# A nanobody against a nucleotidyltransferase domain

The surface this nanobody is modelled to cover spans several strands, their neighbouring loops and parts of helices, mixing nonpolar side chains with charged ones. It belongs to a polymerase beta nucleotidyltransferase domain-containing protein from Bacillota.

Target sequence: MTTQEYLMARKSKDWKFNRVVSNNAFKNVNRIHPLKQKMVAQIVDQAKKDQAVRRIIIFGSSTRYDCDITSDLDICIDWNQDCYDKEGVLKPFTKNMRQTISSVTKGNADVVDYAYLDGTVLKDSVEKGVLVYEHNI

Starting nanobody: ELQLVESGGGLVQAGGSLTVSCAASGKKFYYYNLGWSRQAPGKERELVAVIVINGFTKYADTVKGRFTISRDNAKNTLYLQMNSLKPEDTAMYYCAAGDWTTVEFDYWGQGTQVTVSG

Here is the predicted structure of the unmutated complex.
Amino acid sequence: MTTQEYLMARKSKDWKFNRVVSNNAFKNVNRIHPLKQKMVAQIVDQAKKDQAVRRIIIFGSSTRYDCDITSDLDICIDWNQDCYDKEGVLKPFTKNMRQTISSVTKGNADVVDYAYLDGTVLKDSVEKGVLVYEHNI
Amino acid sequence: ELQLVESGGGLVQAGGSLTVSCAASGKKFYYYNLGWSRQAPGKERELVAVIVINGFTKYADTVKGRFTISRDNAKNTLYLQMNSLKPEDTAMYYCAAGDWTTVEFDYWGQGTQVTVSG
């Protein structure tokens, strides 16, 4: 879902948030609640370094007005196919990204793997989420 | 912090069946990939079974066809049904959860002992 489609669906004047990071820190900065923008920026910086991730989608309260200091970061990672072994398990070199998310959020992230969304209750929430990073190939 | 507590371990005869359970509390259970690992005395811990958030399952070759992992997100509970048990299955069984991978888990229970005699 594009940022414009998200704005149209929400019909809210507060869908564009104030920025507490650079305008180009990540895609759609103004769709992420200010309380979460710095941690998302750090996560996206790691994604740019190791290039293990194809997309990052933020969903849940971090994209809504009702986000507060106690809200977890709901984050969906779309890993590159090269990150999975033949059994469909993430390879060890993904560890840096995983450790960054845990450290930056102080363990308060709810992380979902995009490859396993089908058939879950989370699929609709992620589809309404905000794309904050996409790897340019 | 996700908290995990195993139960249902015990003594069982070879060829018998046993179900171990894992109760979870503290965080959104349905965000987690879940698994069972086991450790026999003097051996390294081995991954036994994994169930991902979409219900997809994987098993160690040593237990395929005998063990079934399942989850009940409404009850925040993970299960391992163990059939055709062998003395080699004797181990401490650990429940595990992670929101990242099917092989690395961030949260672990204390374990429940399964002993297969005979």
């Amino acid at each position: 879902m594009t940022t414009q489609e998200y704005l149209m669906a929400r019909k809210s004047k507060d869908w564009k948030f104030n920025r507490v990071v650079s305008n180009n820190a990540f895609k759609n900065v103004n769709r992420i609640h200010p309380l979460k923008q710095k941690m998302v920026a750090q996560i996206v910086d790691q994604a740019k370094k190791d290039q293990a991730v194809r997309r990052i989608i933020i969903f849940g309260s971090s994209t809504r007005y009702d986000c507060d200091i106690t809200s977890d970061l709901d984050i969906c990672i779309d890993w590159n196919q090269d990150c999975y072994d033949k059994e469909g398990v993430l390879k060890p070199f993904t560890k840096n990204m995983r450790q960054t998310i845990s450290s930056v959020t102080k363990g308060n992230a709810d992380v979902v793997d995009y490859a396993y969304l089908d058939g879950t209750v989370l699929k609709d929430s992620v589809e309404k989420g905000v794309l904050v990073y996409e790897h340019n190939i | 912090e996700l908290q995990l507590v195993e139960s249902g371990g015990g003594l069982v005869q070879a060829g018998g069946s046993l179900t171990v359970s894992c109760a979870a509390s503290g965080k959104k259970f349905y965000y987690y990939n879940l698994g069972w690992s086991r450790q026999a005395p003097g051996k390294e811990r081995e991954l036994v079974a994994v169930i991902v958030i979409n219900g997809f399952t994987k098993y160690a070759d040593t237990v395929k066809g005998r063990f079934t992992i399942s989850r009940d997100n409404a009850k925040n509970t993970l299960y391992l049904q163990m059939n055709s048990l062998k003395p080699e299955d004797t181990a401490m069984y650990y429940c595990a959860a992670g929101d990242w991978t099917t092989v690395e888990f961030d949260y672990w229970g204390q374990g429940t002992q399964v002993t297969v005699s005979g």

Every structure and outcome here comes from computer prediction, with nothing measured in a laboratory. Residues are numbered sequentially along each chain, not by an antibody scheme.

## CDR1 and the neighbouring loops

What does Y31→E do in the binder's CDR1? Predicted affinity is lower. An aromatic ring gives way to a negative charge, but neither this design nor the start is placed reliably on the target, so contacts cannot explain the drop.

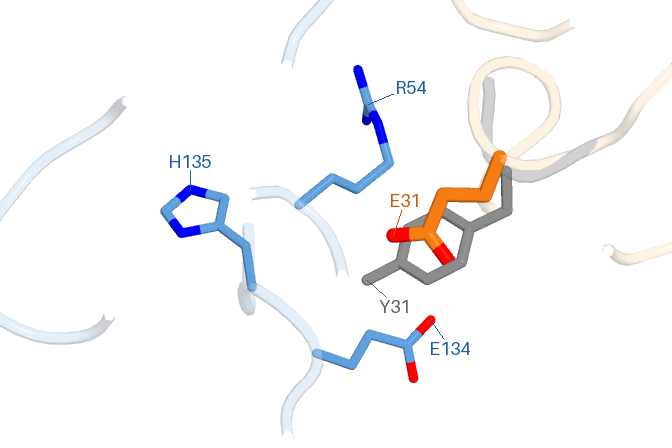
Y31→E with the old binder laid onto the new pose: old side chain gray, new one orange, and target R54, E134 and H135 blue. Each close-up shows one of several predicted models, with close polar atoms joined by dashes; only those that persist from model to model count as bonds in the text.

How do Y30→G and Y31→I in CDR1 fare with I53→P in CDR2? The design is expected to be a weaker binder than the start. Two rings are lost and backbone flexibility changes, but the binding mode stays uncertain and no single mutation can be blamed.

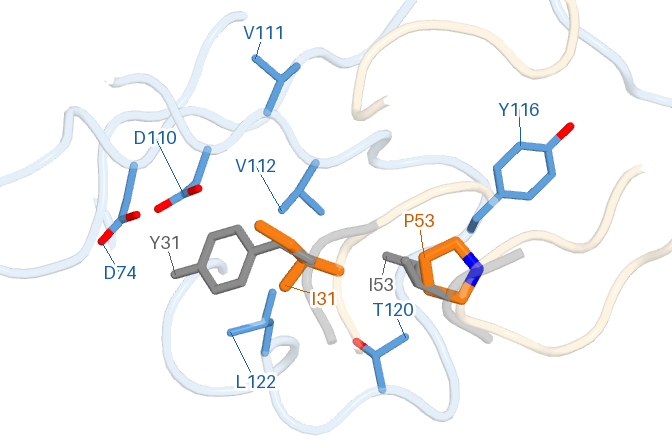
Y31→I and I53→P, with target residues including D74, V112, Y116 and T120.

What about K27→E and Y31→R in CDR1, plus E104→D in CDR3? Together they are predicted to be deleterious. Rearranging these charges yields no dependable complex to interpret, and the start remains the best design so far.

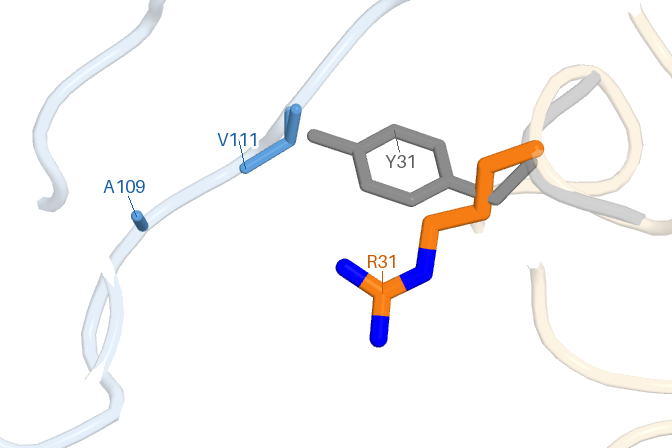
Y31→R near target A109 and V111, with the old binder laid onto the new pose.

## The flanks of CDR3

What follows from D99→Q in CDR3? Predicted affinity is far higher, and the mutation is carried forward. The binder now takes a well-defined position, where its Q99 hydrogen-bonds to the backbone of target A109 and V111 and rests against V111. Glutamine can donate hydrogen bonds that aspartate cannot, and removing a negative charge near target D110 may also relieve repulsion.

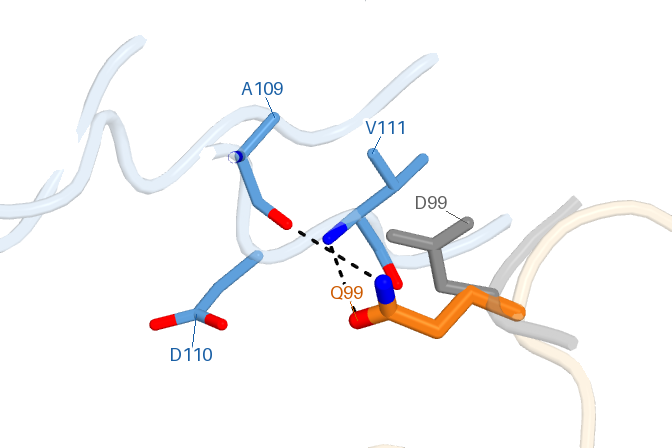
D99→Q beside target A109, D110 and V111.

How does this new design respond to E104→N, further along CDR3? The modelled interaction gets weaker, so E104 stays. That glutamate forms a salt bridge with target R98, whereas the shorter, neutral asparagine finds no lasting partner. A new bridge from binder K58 to target E87 apparently fails to compensate.

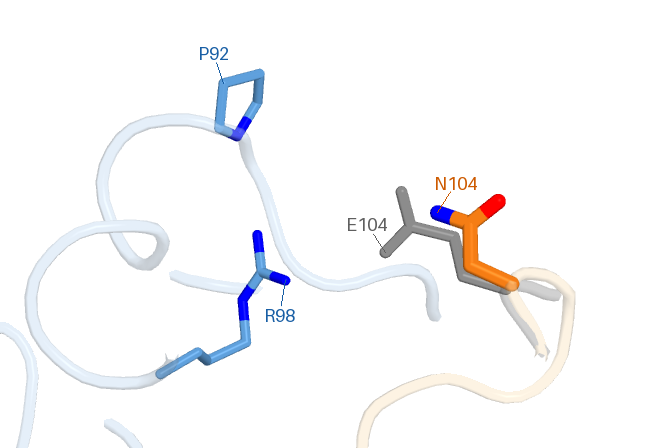
E104→N with target P92 and R98.

## Side chains of CDR1 and CDR3

What is the effect of Y31→T in CDR1? It is predicted to be deleterious and is dropped. The tyrosine lies against target F59, D110, V112 and L122 and hydrogen-bonds to D74, while threonine reaches only L122. This site seems to suit a long ring with a polar tip.

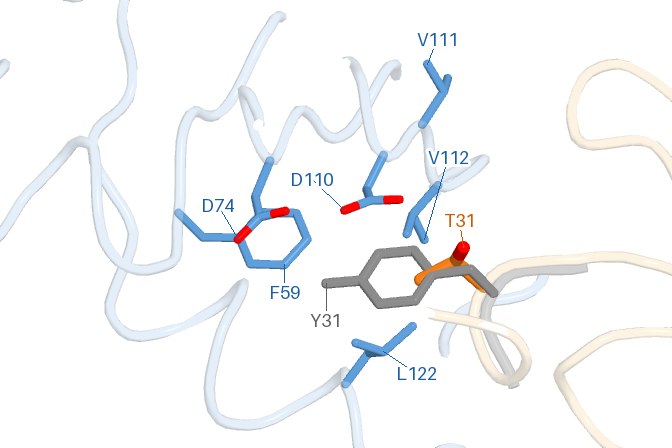
Y31→T among target F59, D74, D110, V111, V112 and L122.

What happens when CDR3 takes Q99→Y, T101→Q and V103→F at once? Predicted affinity is higher, making this the best design so far. Binder Y99 gives up glutamine's hydrogen bonds but stays against target V111, and binder F103 brings a larger nonpolar surface to the existing contact with target V89.

Binder Q101 keeps threonine's contact with target L90, adds a hydrogen bond between their backbones, and reaches target D113 and Y116. Elsewhere, binder K27 gains a salt bridge to target D72, and binder T102 shifts from target Y116 to L90. This comparison cannot divide the credit among the mutations.

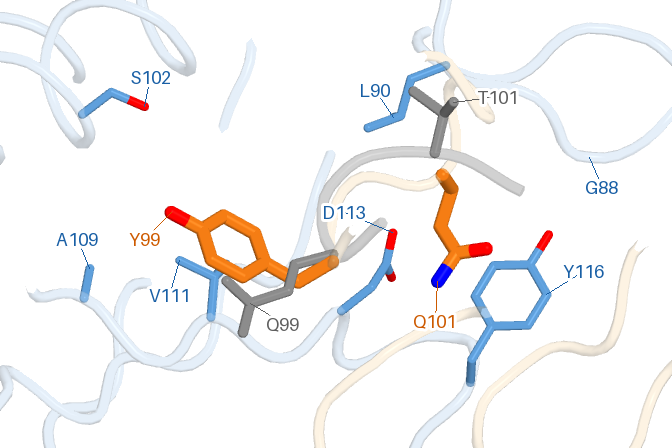
T101→Q and Q99→Y, with target residues including L90, V111, D113 and Y116.

What does Y30→F do in CDR1? It is predicted to be neutral, and Y30 is retained. Either ring sits against target V121 and L122, suggesting that the hydroxyl adds little on this nonpolar patch.

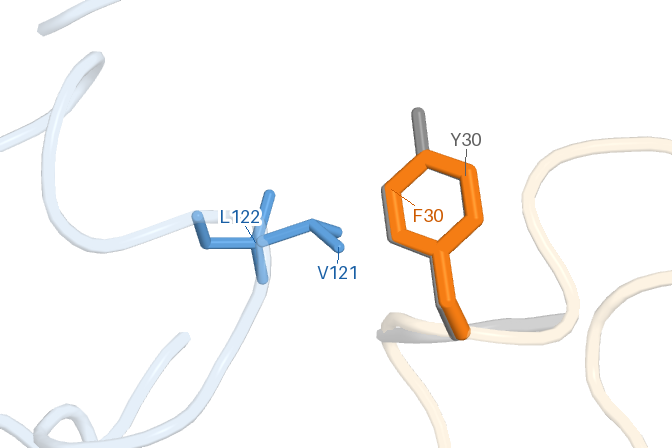
Y30→F beside target V121 and L122.

How does T102→Y fare in CDR3? The design is expected to be a weaker binder and is set aside. Threonine touches target L90 and R98, while tyrosine meets V89 instead. Binder Q101 also loses its backbone hydrogen bond to target L90 and its contact with D113, although binder Y99 gains a hydrogen bond to target D110. The bulky ring probably displaces the loop.

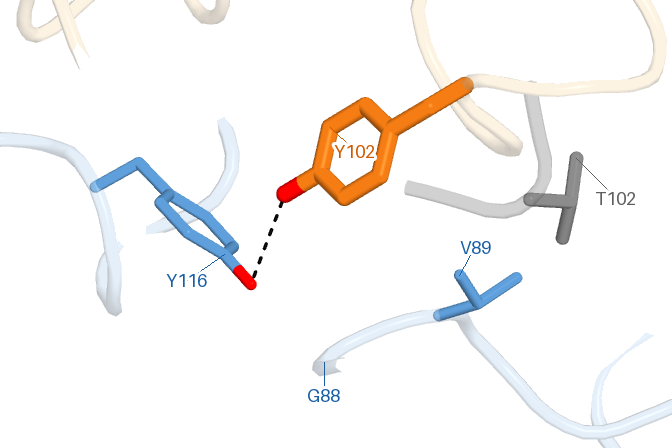
T102→Y near target G88, V89 and Y116, with the old binder laid onto the new pose.

What comes of K27→H and Y31→E in CDR1, combined with Q101→W in CDR3? Predicted affinity is far lower, and none is kept. The binder no longer has a reliable position on the target. The replaced residues supply the salt bridge to target D72, the ring against target F59 and V112, and the contacts around target L90, respectively. Disturbing any of these could contribute.

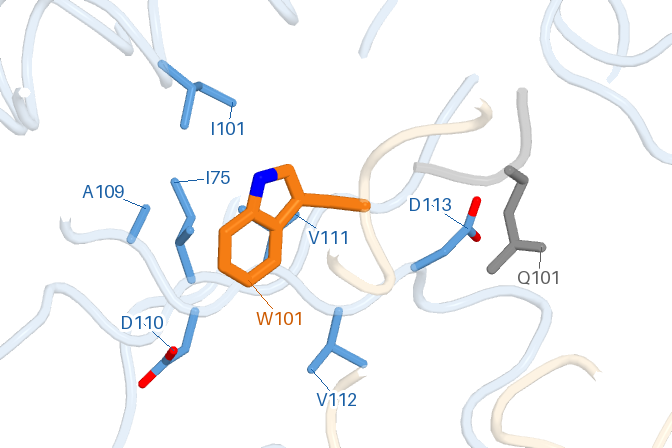
Q101→W with the variant laid onto the earlier design's pose, near target residues including I75, I101, V111 and D113.

## Side chains of CDR2 and CDR3

What is the result of N54→K in CDR2? The modelled interaction gets much weaker, so N54 stays. Asparagine rests on target Y116, whereas the longer, charged lysine touches D118. Binder V52 and I53 lose contact with target Y116 and T120, respectively, and binder Y31 loses its hydrogen bond to target D74. The binder seems to shift, at a cost that new contacts from its W100 to target I77 and L90 do not repay.

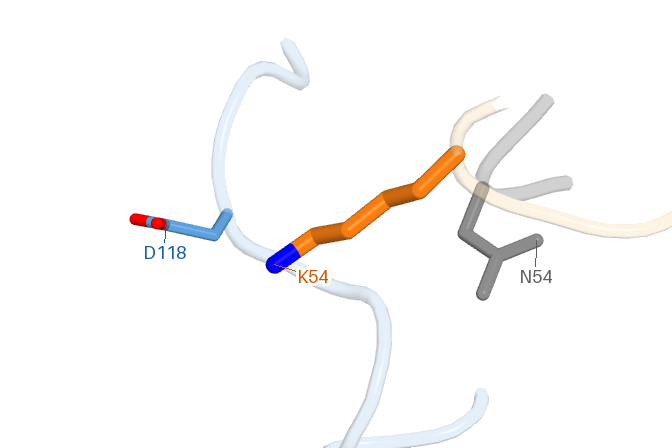
N54→K beside target D118, with the old binder laid onto the new pose.

What does Q101→T, a return to the starting residue in CDR3, do? It is predicted to be beneficial and gives the best design so far. Threonine preserves the backbone hydrogen bond to target L90 and the contacts with L90 and Y116. It also hydrogen-bonds to target D113, which glutamine only touches, so a hydroxyl close to the backbone may fit better here.

This design differs from the earlier Q99 design only by Q99→Y and V103→F. That pair is therefore predicted to help, though their separate shares remain unknown.

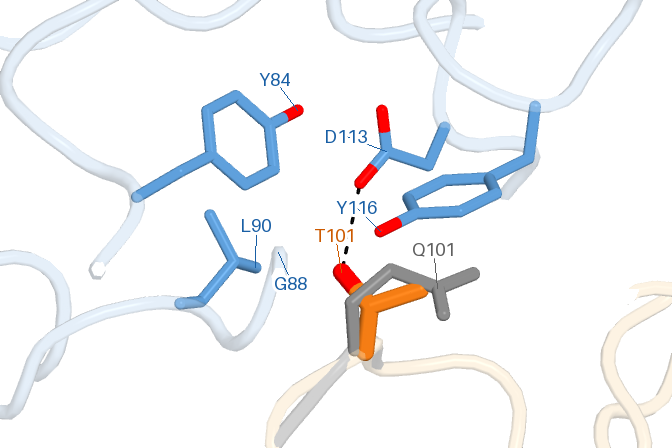
Q101→T among target Y84, G88, L90, D113 and Y116.

And T102→S, at the next binder position? Predicted affinity is about the same, and T102 is kept. Serine, a methyl group smaller, still touches target L90 but not R98. Binder E104 gains a salt bridge to that arginine, binder K58 trades its hydrogen bond with the target E87 backbone for contact with V89, and binder I53 leaves target Y116. These changes may roughly cancel.

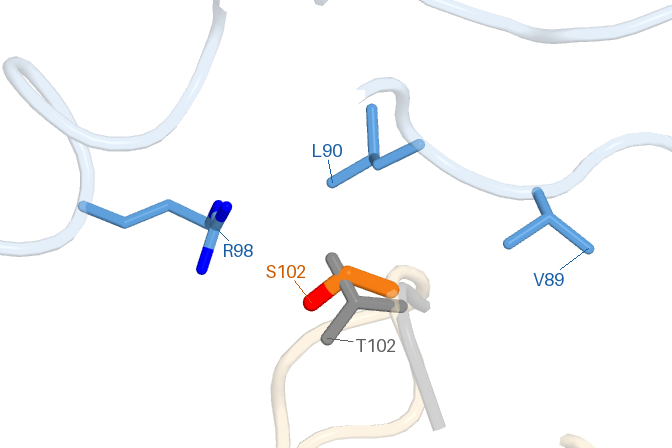
T102→S with target V89, L90 and R98.

How does W100→A in CDR3 turn out? The design is expected to be a far weaker binder and is discarded. Tryptophan nestles against target W79, R98, I101 and V111, while alanine makes no persistent contact. Binder Y99 takes over from T102 in touching target R98, but the space left by the large ring probably stays mostly unfilled.

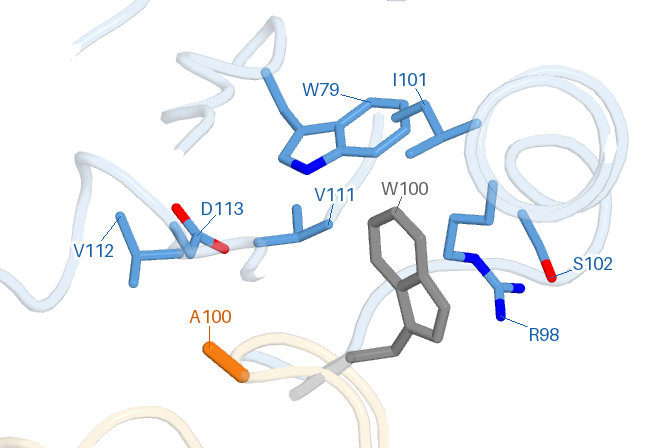
W100→A, with target residues including W79, R98, I101 and V111.

What about F56→W in CDR2? The modelled interaction is essentially unchanged, so F56 remains. Phenylalanine only grazes target Y116 and tryptophan holds no consistent contact, as might be expected at the rim of an interface.

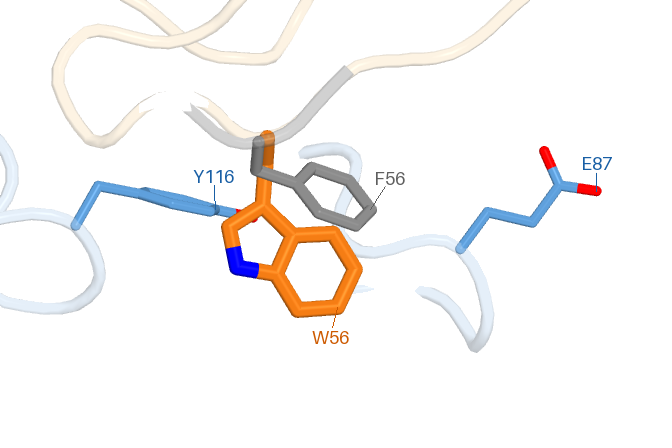
F56→W with target E87 and Y116.

What do Y99→A, W100→Y and F103→Y do together in CDR3? Predicted affinity is lower, and they are not adopted. Binder A99 still touches target V111, and binder Y103 still touches target V89. Binder Y100 keeps target W79, R98 and V111 but exchanges I101 for L90, while binder Y31 now also presses against target D74. Smaller side chains at 99 and 100 may fill the site less well, but their effects are not isolated.

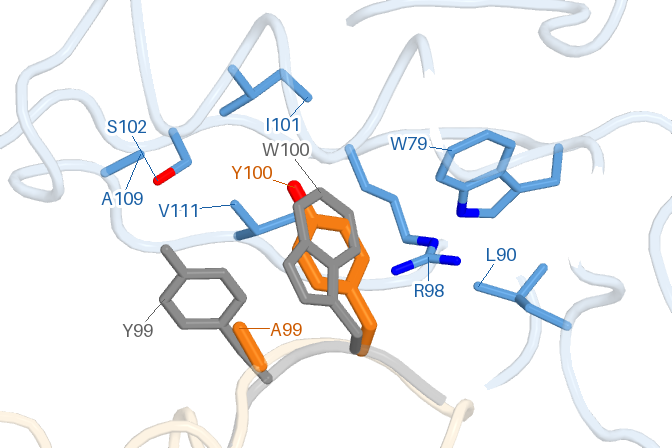
W100→Y and Y99→A, with target residues including W79, L90, R98, I101 and V111.

## The whole interface

The best design overall is the one produced by Q101→T. It differs from the start by D99→Y and V103→F, with far higher predicted affinity and a confidently modelled interface.

Final nanobody: ELQLVESGGGLVQAGGSLTVSCAASGKKFYYYNLGWSRQAPGKERELVAVIVINGFTKYADTVKGRFTISRDNAKNTLYLQMNSLKPEDTAMYYCAAGYWTTFEFDYWGQGTQVTVSG

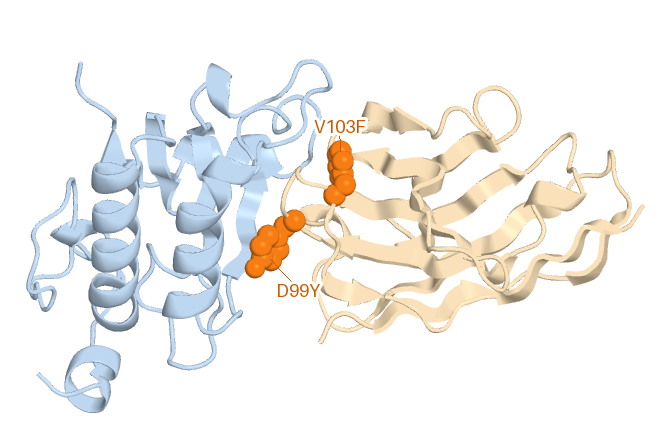
The final complex, with the target pale blue, the binder pale orange and the side chains that differ from the start as orange spheres.

In CDR3, the predictions favor a large aromatic, W100, against target W79, R98, I101 and V111. They also favor an uncharged residue at binder position 99 beside target V111, with Y99 doing well when paired with F103 over target V89. Small hydroxyl side chains suit the positions between: threonine at 101 for target L90 and D113, and threonine or serine at 102.

In CDR1, they favor Y31 reaching from target F59 and V112 to D74, and either tyrosine or phenylalanine at 30 against target V121 and L122. Binder K27 and K58 form salt bridges with target D72 and E87, though neither is tested alone. In CDR2, V52, I53 and N54 gather on target Y116, while binder position 56 accepts either ring tried.

The binder changes that the predictions disfavor are aspartate at 99, alanine at 100, a bulky ring at 102, lysine at 54 and loss of the tyrosine at 31. Asparagine at 104 also fares worse than glutamate where it is tried, although the final model lacks that glutamate's salt bridge.